# Mutating a minibinder against a ribosomal protein acetyltransferase

The starting design is a 67-residue helical minibinder that meets its target mainly through an N-terminal loop and its first and third helices. That target is ribosomal protein S18-alanine N-acetyltransferase from Synergistales.

Target sequence: MLLVDIEFCDIHDLDDIYTIEKEAHPNPWPYVVFETDLKYSGDRIFYLGAWWRGKLCGFGVCRREGRALKIMNLAVLPEFRRHKVASQLLLAMGEVGLELTCRKALLEVRVTNRPAITLYEQFGFKKLRILSRYYEDGEDAYLMASPLPFPGVKAEESVDV

Starting design: GLDIQSKPFEEAFKAFLPVLENALSLTREEIEEKIEEIRKEFPKKPDSYEYLKEYFTPMIEKKLAAQ

The two are predicted to dock like this:
Amino acid sequence: MLLVDIEFCDIHDLDDIYTIEKEAHPNPWPYVVFETDLKYSGDRIFYLGAWWRGKLCGFGVCRREGRALKIMNLAVLPEFRRHKVASQLLLAMGEVGLELTCRKALLEVRVTNRPAITLYEQFGFKKLRILSRYYEDGEDAYLMASPLPFPGVKAEESVDV
Amino acid sequence: GLDIQSKPFEEAFKAFLPVLENALSLTREEIEEKIEEIRKEFPKKPDSYEYLKEYFTPMIEKKLAAQ
């Protein structure tokens, strides 16, 4: 496990975020989506980065939708995989959701993405339904939800009291 | 999220962006007309249009309210 520093991203991280997206995802988000989010998103869309020794090695994107935190994207550089960077980002996004008074987290994931599904299940996500042909290539998605705080990674009681 | 990797999503996103960027030089009627033109250009992906309208509308309104 590499212990990363989790901080909010801003526009100055745009090119590093896009590099990670292209390396982590076979169908990357368009650059203009990241640019617009980072330029114009107010208090609705949050970018969290994971830094190890000054290098951005992963990021997560989440959006508040009422009392739900929607996890929109989660990406880690291939060379930083298997060090629990995605777990640290996911935990941090859950903490953002709690601070925003969210009661649950939601996400969509490709039904064939077993490593991602396994990670989400460890954080208490359950499959709610299948979204038929959700992706451009015709692949289905699972819609998954977990309560906040994440039950698989319980909040430290000694920290809060 | 939506399938934001799709070509129709990206094209519609790029059509909305100038409306946001130029909002202060447009009337509300012109903004609505441009958004309706976008709807007509992407009739086969109504979910992408509706998502993007909801995405951009608060940003446009915030920009207009600030002047």

The binder's opening loop runs past target N27 and W29 and along the target loop from Y134 to E136. Helix 1 lays E10, F13, K14 and L20 across a target surface formed by P30, V32, V33, T36 and Y40. From helix 3, Y51 and Y55 hydrogen-bond to target R63 and D37, respectively. All structures and changes in binding described here are computed predictions, not laboratory observations. Each round mutates the best design so far, called the parent sequence.

1. What does L17F do in helix 1, where the leucine only grazes target V32 and T36? The variant underperforms the parent sequence by a wide margin in silico. The ring rests against both residues, but the pose shifts: binder I4 reaches target L74 and Y120, while G1 and L2 lose their backbone hydrogen bonds to the target. The extra bulk may fit only by displacing the binder.

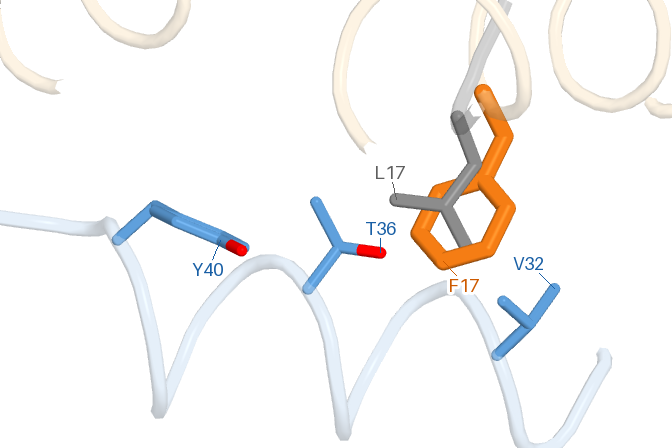
L17F near target V32, T36 and Y40, with the old side chain in gray, the new one in orange and target residues in blue. Here and below, any dashes link polar atoms that lie close in one sampled model; the discussion ignores those that don't recur across predictions.

2. How does Q5G + P58G fare, replacing a loop glutamine that hydrogen-bonds to target N27 and touches W29, and a helix 3 proline that leans on target R44? The pair outperforms in silico and is carried forward. G5 merely skims target residues 27 to 30, and G58 has no stable contact. Binder I4 and P8 gain packing on target V33 and E136, though G1 loses its hydrogen bonds. Glycine may let the loop settle differently, but neither mutation can be credited alone.

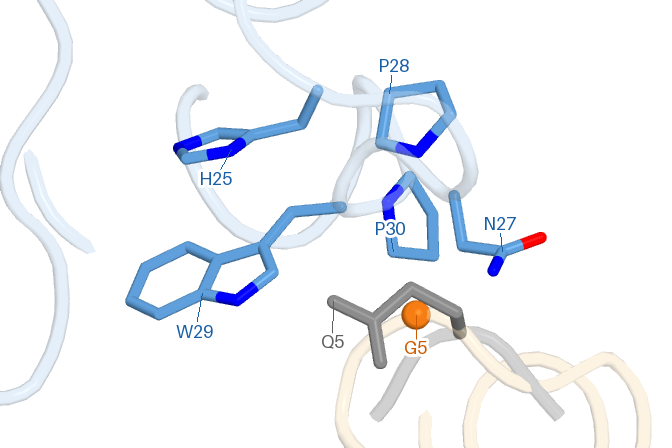
Q5G beside target H25, N27, P28, W29 and P30.

3. What about G1M + G5V, at two loop glycines that lightly brush target Y134 and residues 27 to 30, respectively? In silico, this combination greatly underperforms. M1 lies against target H25, W29 and N73 and makes backbone hydrogen bonds to E108 and Y135, while V5 meets target N27 and W29. Binder L2 loses its hydrogen bond to target Y134. Rearranging the loop may cost more than the new contacts return.

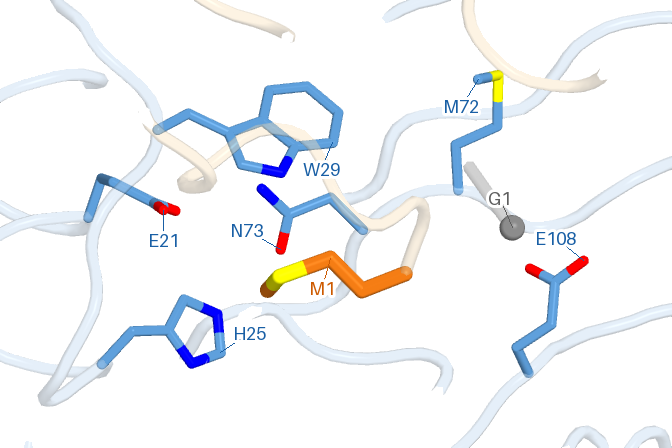
G1M among target E21, H25, W29, M72, N73 and E108, with the old binder laid onto the new pose.

4. What happens with G1R alone, at the glycine just within reach of target Y134? It underperforms heavily in silico. The arginine hydrogen-bonds to target H25, the binder moves, and binder L2, S6 and P8 lose contacts with target Y134 or E136. A long side chain at the tip seems to draw the loop out of its arrangement along those residues.

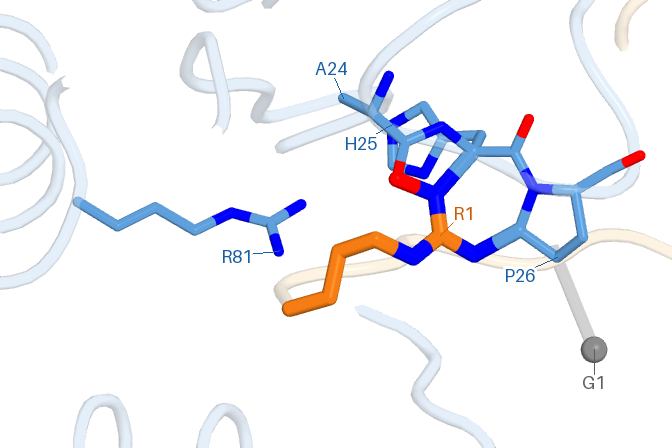
G1R near target A24, H25, P26 and R81, with the old binder laid onto the new pose.

5. How does helix 3 take M59L, where methionine sits against target T36 and Y40? Leucine outperforms methionine in silico, and the variant becomes the parent sequence. L59 keeps only the contact with Y40, so added contacts do not explain the gain. Leucine has fewer rotatable bonds and may give up less freedom when it settles against the aromatic ring.

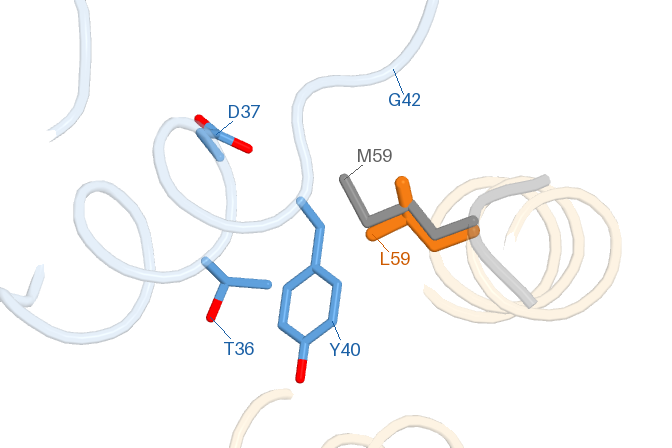
M59L with target T36, D37, Y40 and G42.

6. What comes of F13H, at the helix 1 ring that covers target V32, V33 and T36? The mutation underperforms in silico. Histidine touches the same residues, although the pose shifts and binder L59 picks up target S41. A smaller, more polar ring is probably a poorer partner for the hydrophobic valines.

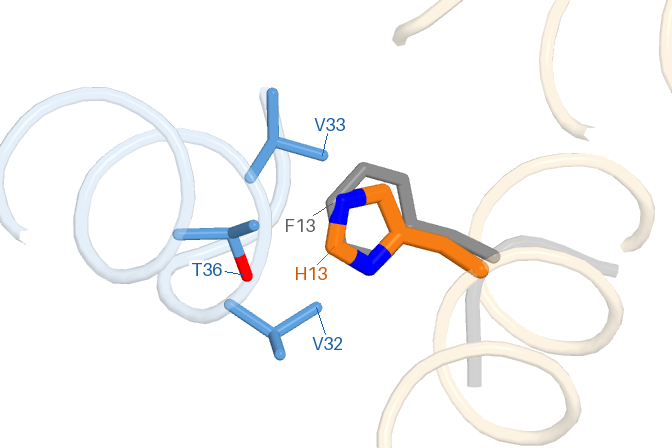
F13H against target V32, V33 and T36.

7. What is the effect of E21R + Y51F, where the glutamate hardly reaches target Y40 and the tyrosine rests on target R63 and M72? The double mutant underperforms severely in silico. It has no reliable predicted pose, so its contacts are unknown. Either the charge reversal in helix 1 or the missing hydroxyl in helix 3 could be responsible, or both.

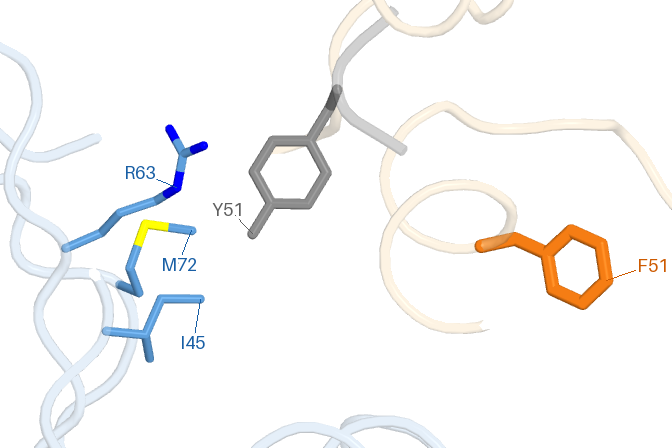
Y51F near target I45, R63 and M72, with the variant laid onto the earlier design's pose.

8. How does L20F compare, at the helix 1 leucine that lies against target Y40? It comes out about level with the parent sequence in silico and is not kept. F20 still meets Y40, and binder Y55 and K62 gain hydrogen bonds to target S41 and the Y40 backbone. These bring no clear predicted benefit, and leucine may already supply enough hydrophobic surface here.

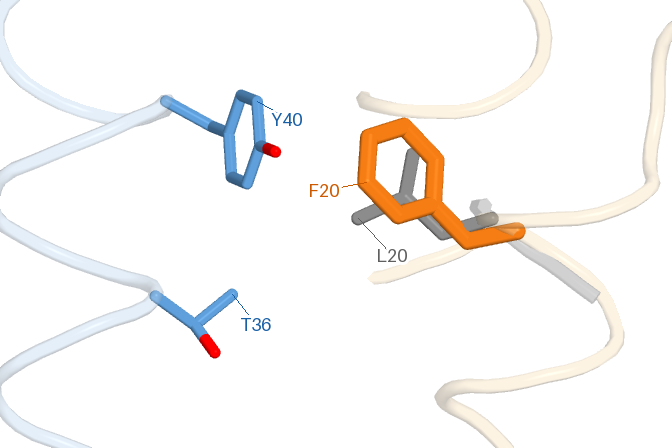
L20F beside target T36 and Y40.

9. And L59T, at the helix 3 leucine that also touches target Y40? Threonine underperforms by a large margin in silico. It still reaches Y40, so the pattern of contacts does not explain the drop. Threonine is shorter, more polar and less suited to a helix than either leucine or methionine, and any of these differences could matter.

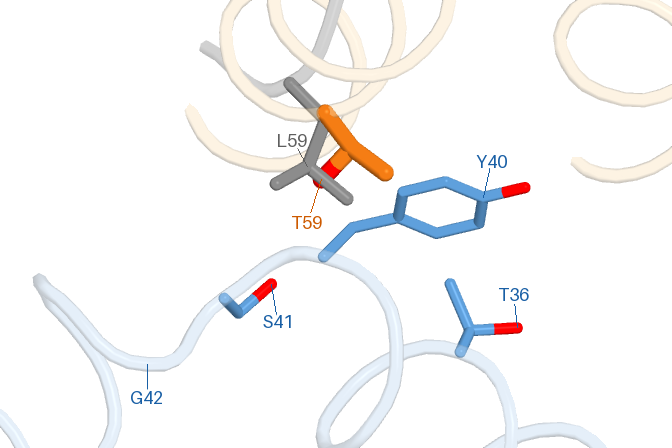
L59T with target T36, Y40, S41 and G42.

10. What does K14I do, where the helix 1 lysine lies across target V32? The result strongly underperforms in silico, and the binder cannot be placed with confidence. Isoleucine might seem a natural partner for valine, but lysine also offers a hydrocarbon stretch, with more flexibility and a charged tip that can stay in water. The site may depend on that combination.

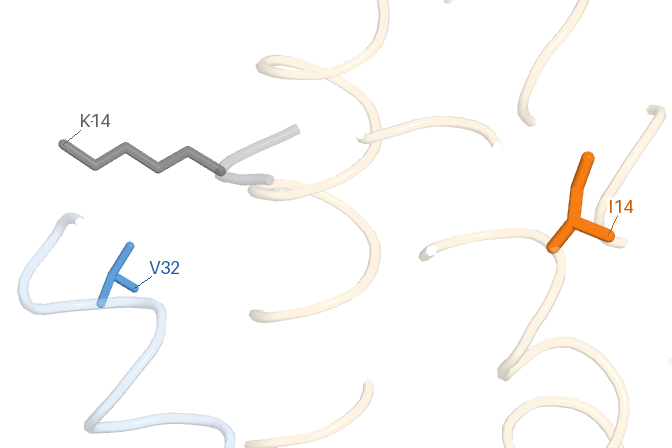
K14I beside target V32, with the variant laid onto the earlier design's pose.

11. What follows from L17T + E54G, changing a leucine that skims target V32 and T36 and a glutamate that forms salt bridges with target R44 and R63? Together they underperform sharply in silico, leaving no dependable pose. Glycine cannot make those salt bridges and may loosen helix 3, but threonine could also disturb helix 1. This round cannot separate the two.

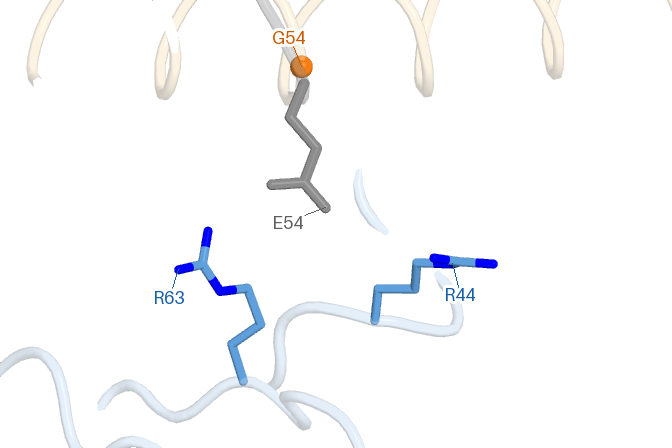
E54G with target R44 and R63.

12. How does K45H play out, at a binder loop lysine that forms a salt bridge with target E136? It outperforms the parent sequence in silico and is kept. Histidine holds the same partner through a hydrogen bond. Exposed salt bridges often contribute little, and a shorter, less flexible side chain may make this polar contact at a lower cost.

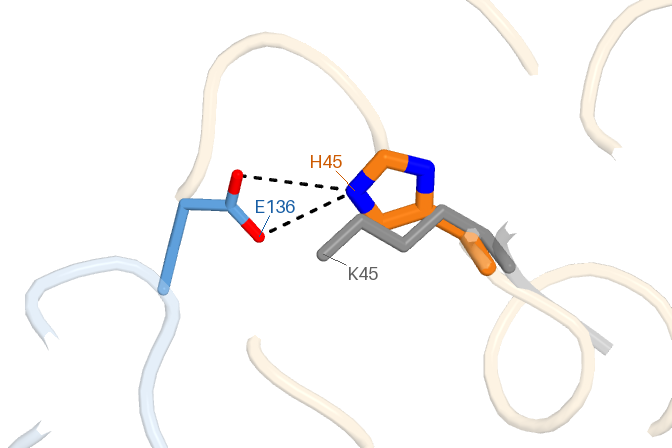
K45H next to target E136.

13. What about K62Y, at a helix 3 lysine in light contact with target S41, G42 and D43? Tyrosine underperforms in silico. It finds no lasting partner on the target. The lysine's positive charge may be useful near the acidic D43 even without close contact.

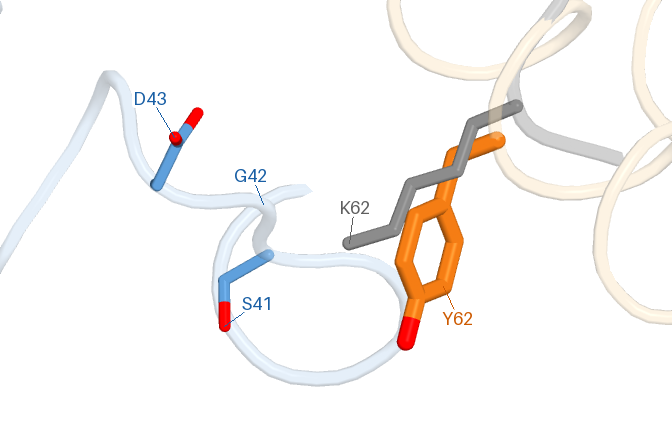
K62Y near target S41, G42 and D43.

14. What does E10D change, where the helix 1 glutamate rests on target P30? In silico the variant underperforms by a long way, and its pose is uncertain. Since the charge is the same, the likely causes are aspartate's shorter reach toward the proline and its weaker tendency to form a helix.

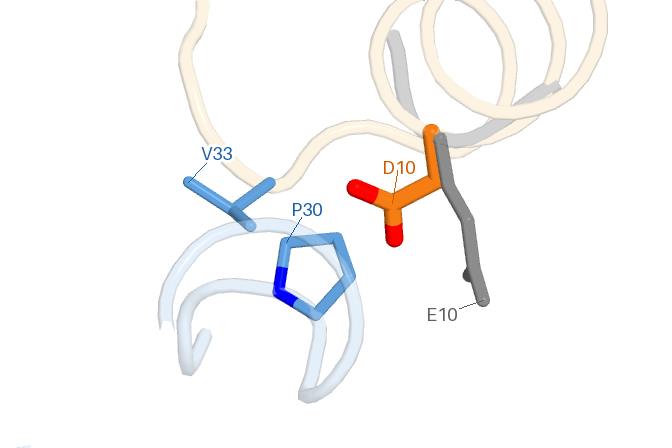
E10D near target P30 and V33, with the variant laid onto the earlier design's pose.

15. How does L20Y fare, again replacing the leucine beside target Y40? It roughly matches the parent sequence in silico, so leucine stays. Y20 keeps the contact, and binder Y55 and K62 gain the same hydrogen bonds as with phenylalanine. K62 also forms a salt bridge with target D43, while binder E54 loses its bridge to target R44. Those changes may offset each other.

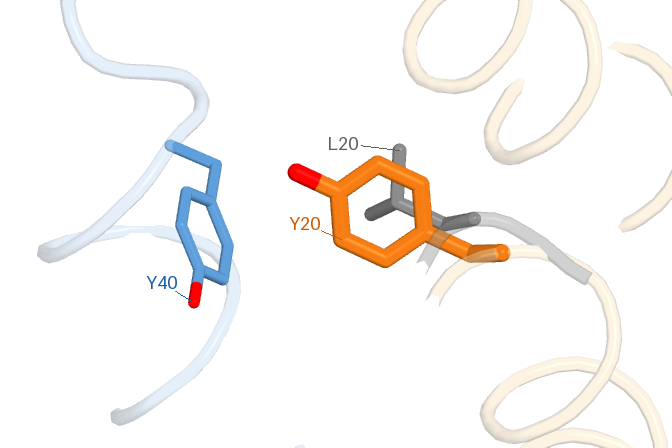
L20Y against target Y40.

16. What happens with Y55N, where the helix 3 tyrosine sits on target T36 and I45 and hydrogen-bonds to D37? Asparagine greatly underperforms in silico, and no trustworthy pose emerges. It can form hydrogen bonds, but it is probably too short to reach D37 and lacks the ring that covers the neighboring surface.

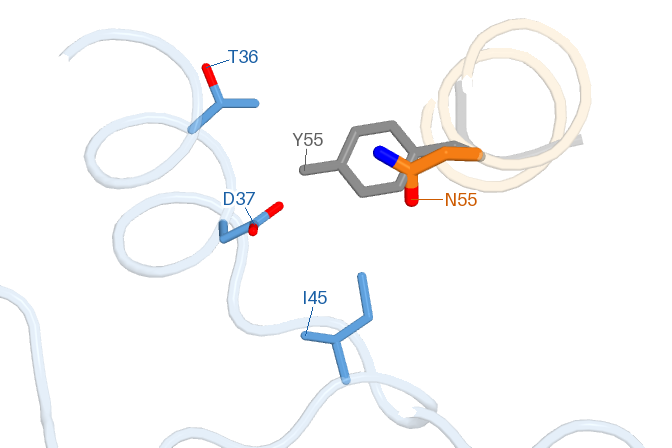
Y55N near target T36, D37 and I45, with the variant laid onto the earlier design's pose.

17. How does the opening loop take G5F, at the glycine that brushes target N27, P28 and W29? The mutation underperforms heavily in silico. The ring lies on target W29, P30 and V33, but binder I4 loses V33. Binder P8 and H45 also lose target E136, although K7 gains a backbone hydrogen bond to it. The large side chain appears to compete with I4 and reposition the loop.

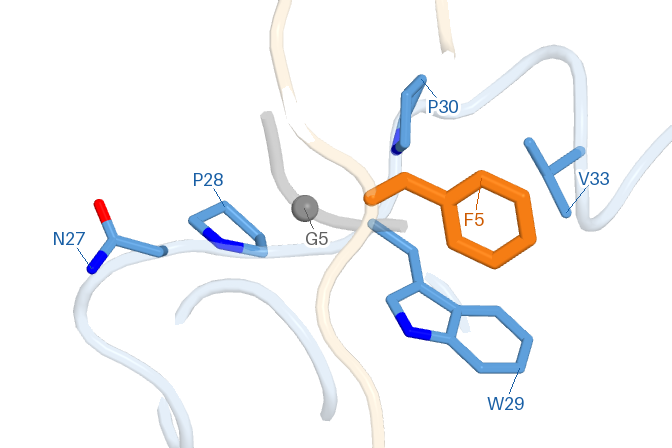
G5F among target N27, P28, W29, P30 and V33.

The best design overall is the one from round 12, carrying Q5G + K45H + P58G + M59L. It far outperforms the starting design in silico, and its interface is predicted with confidence.

Final design: GLDIGSKPFEEAFKAFLPVLENALSLTREEIEEKIEEIRKEFPKHPDSYEYLKEYFTGLIEKKLAAQ

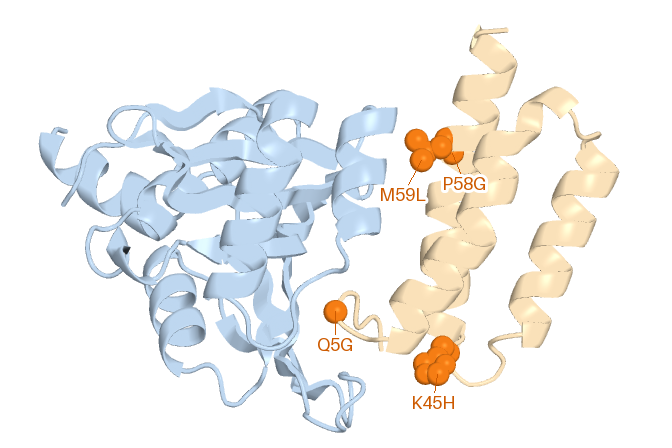
The whole final complex, with the target in pale blue, the binder in pale orange and side chains that differ from the start as orange spheres.

So what does this target want from a binder? In the opening loop, the predictions favor glycine at positions 1 and 5, with I4 against target W29 and V33 and the backbone hydrogen-bonded to target Y134. In the later loop, they prefer histidine to lysine at position 45, facing target E136.

On helix 1, they favor a hydrophobic ring at F13 over target V32, V33 and T36, flanked by the long side chains of E10 on target P30 and K14 on target V32. Position 20 accepts leucine, phenylalanine or tyrosine against target Y40. On helix 3, they favor leucine at 59 against that same Y40, and tyrosine at 55 to combine packing with a hydrogen bond to target D37. Binder Y51 and E54, facing the target's arginines, look worth keeping, though neither is tested alone.

The changes to avoid, by these predictions, are added bulk at binder positions 1, 5 and 17, shorter or more polar replacements at 10, 13, 55 and 59, and trading the lysines at 14 and 62 for isoleucine and tyrosine. Several of the poorest variants gain contacts at the mutated site while losing others, so a new side chain is best judged across the whole modelled interface.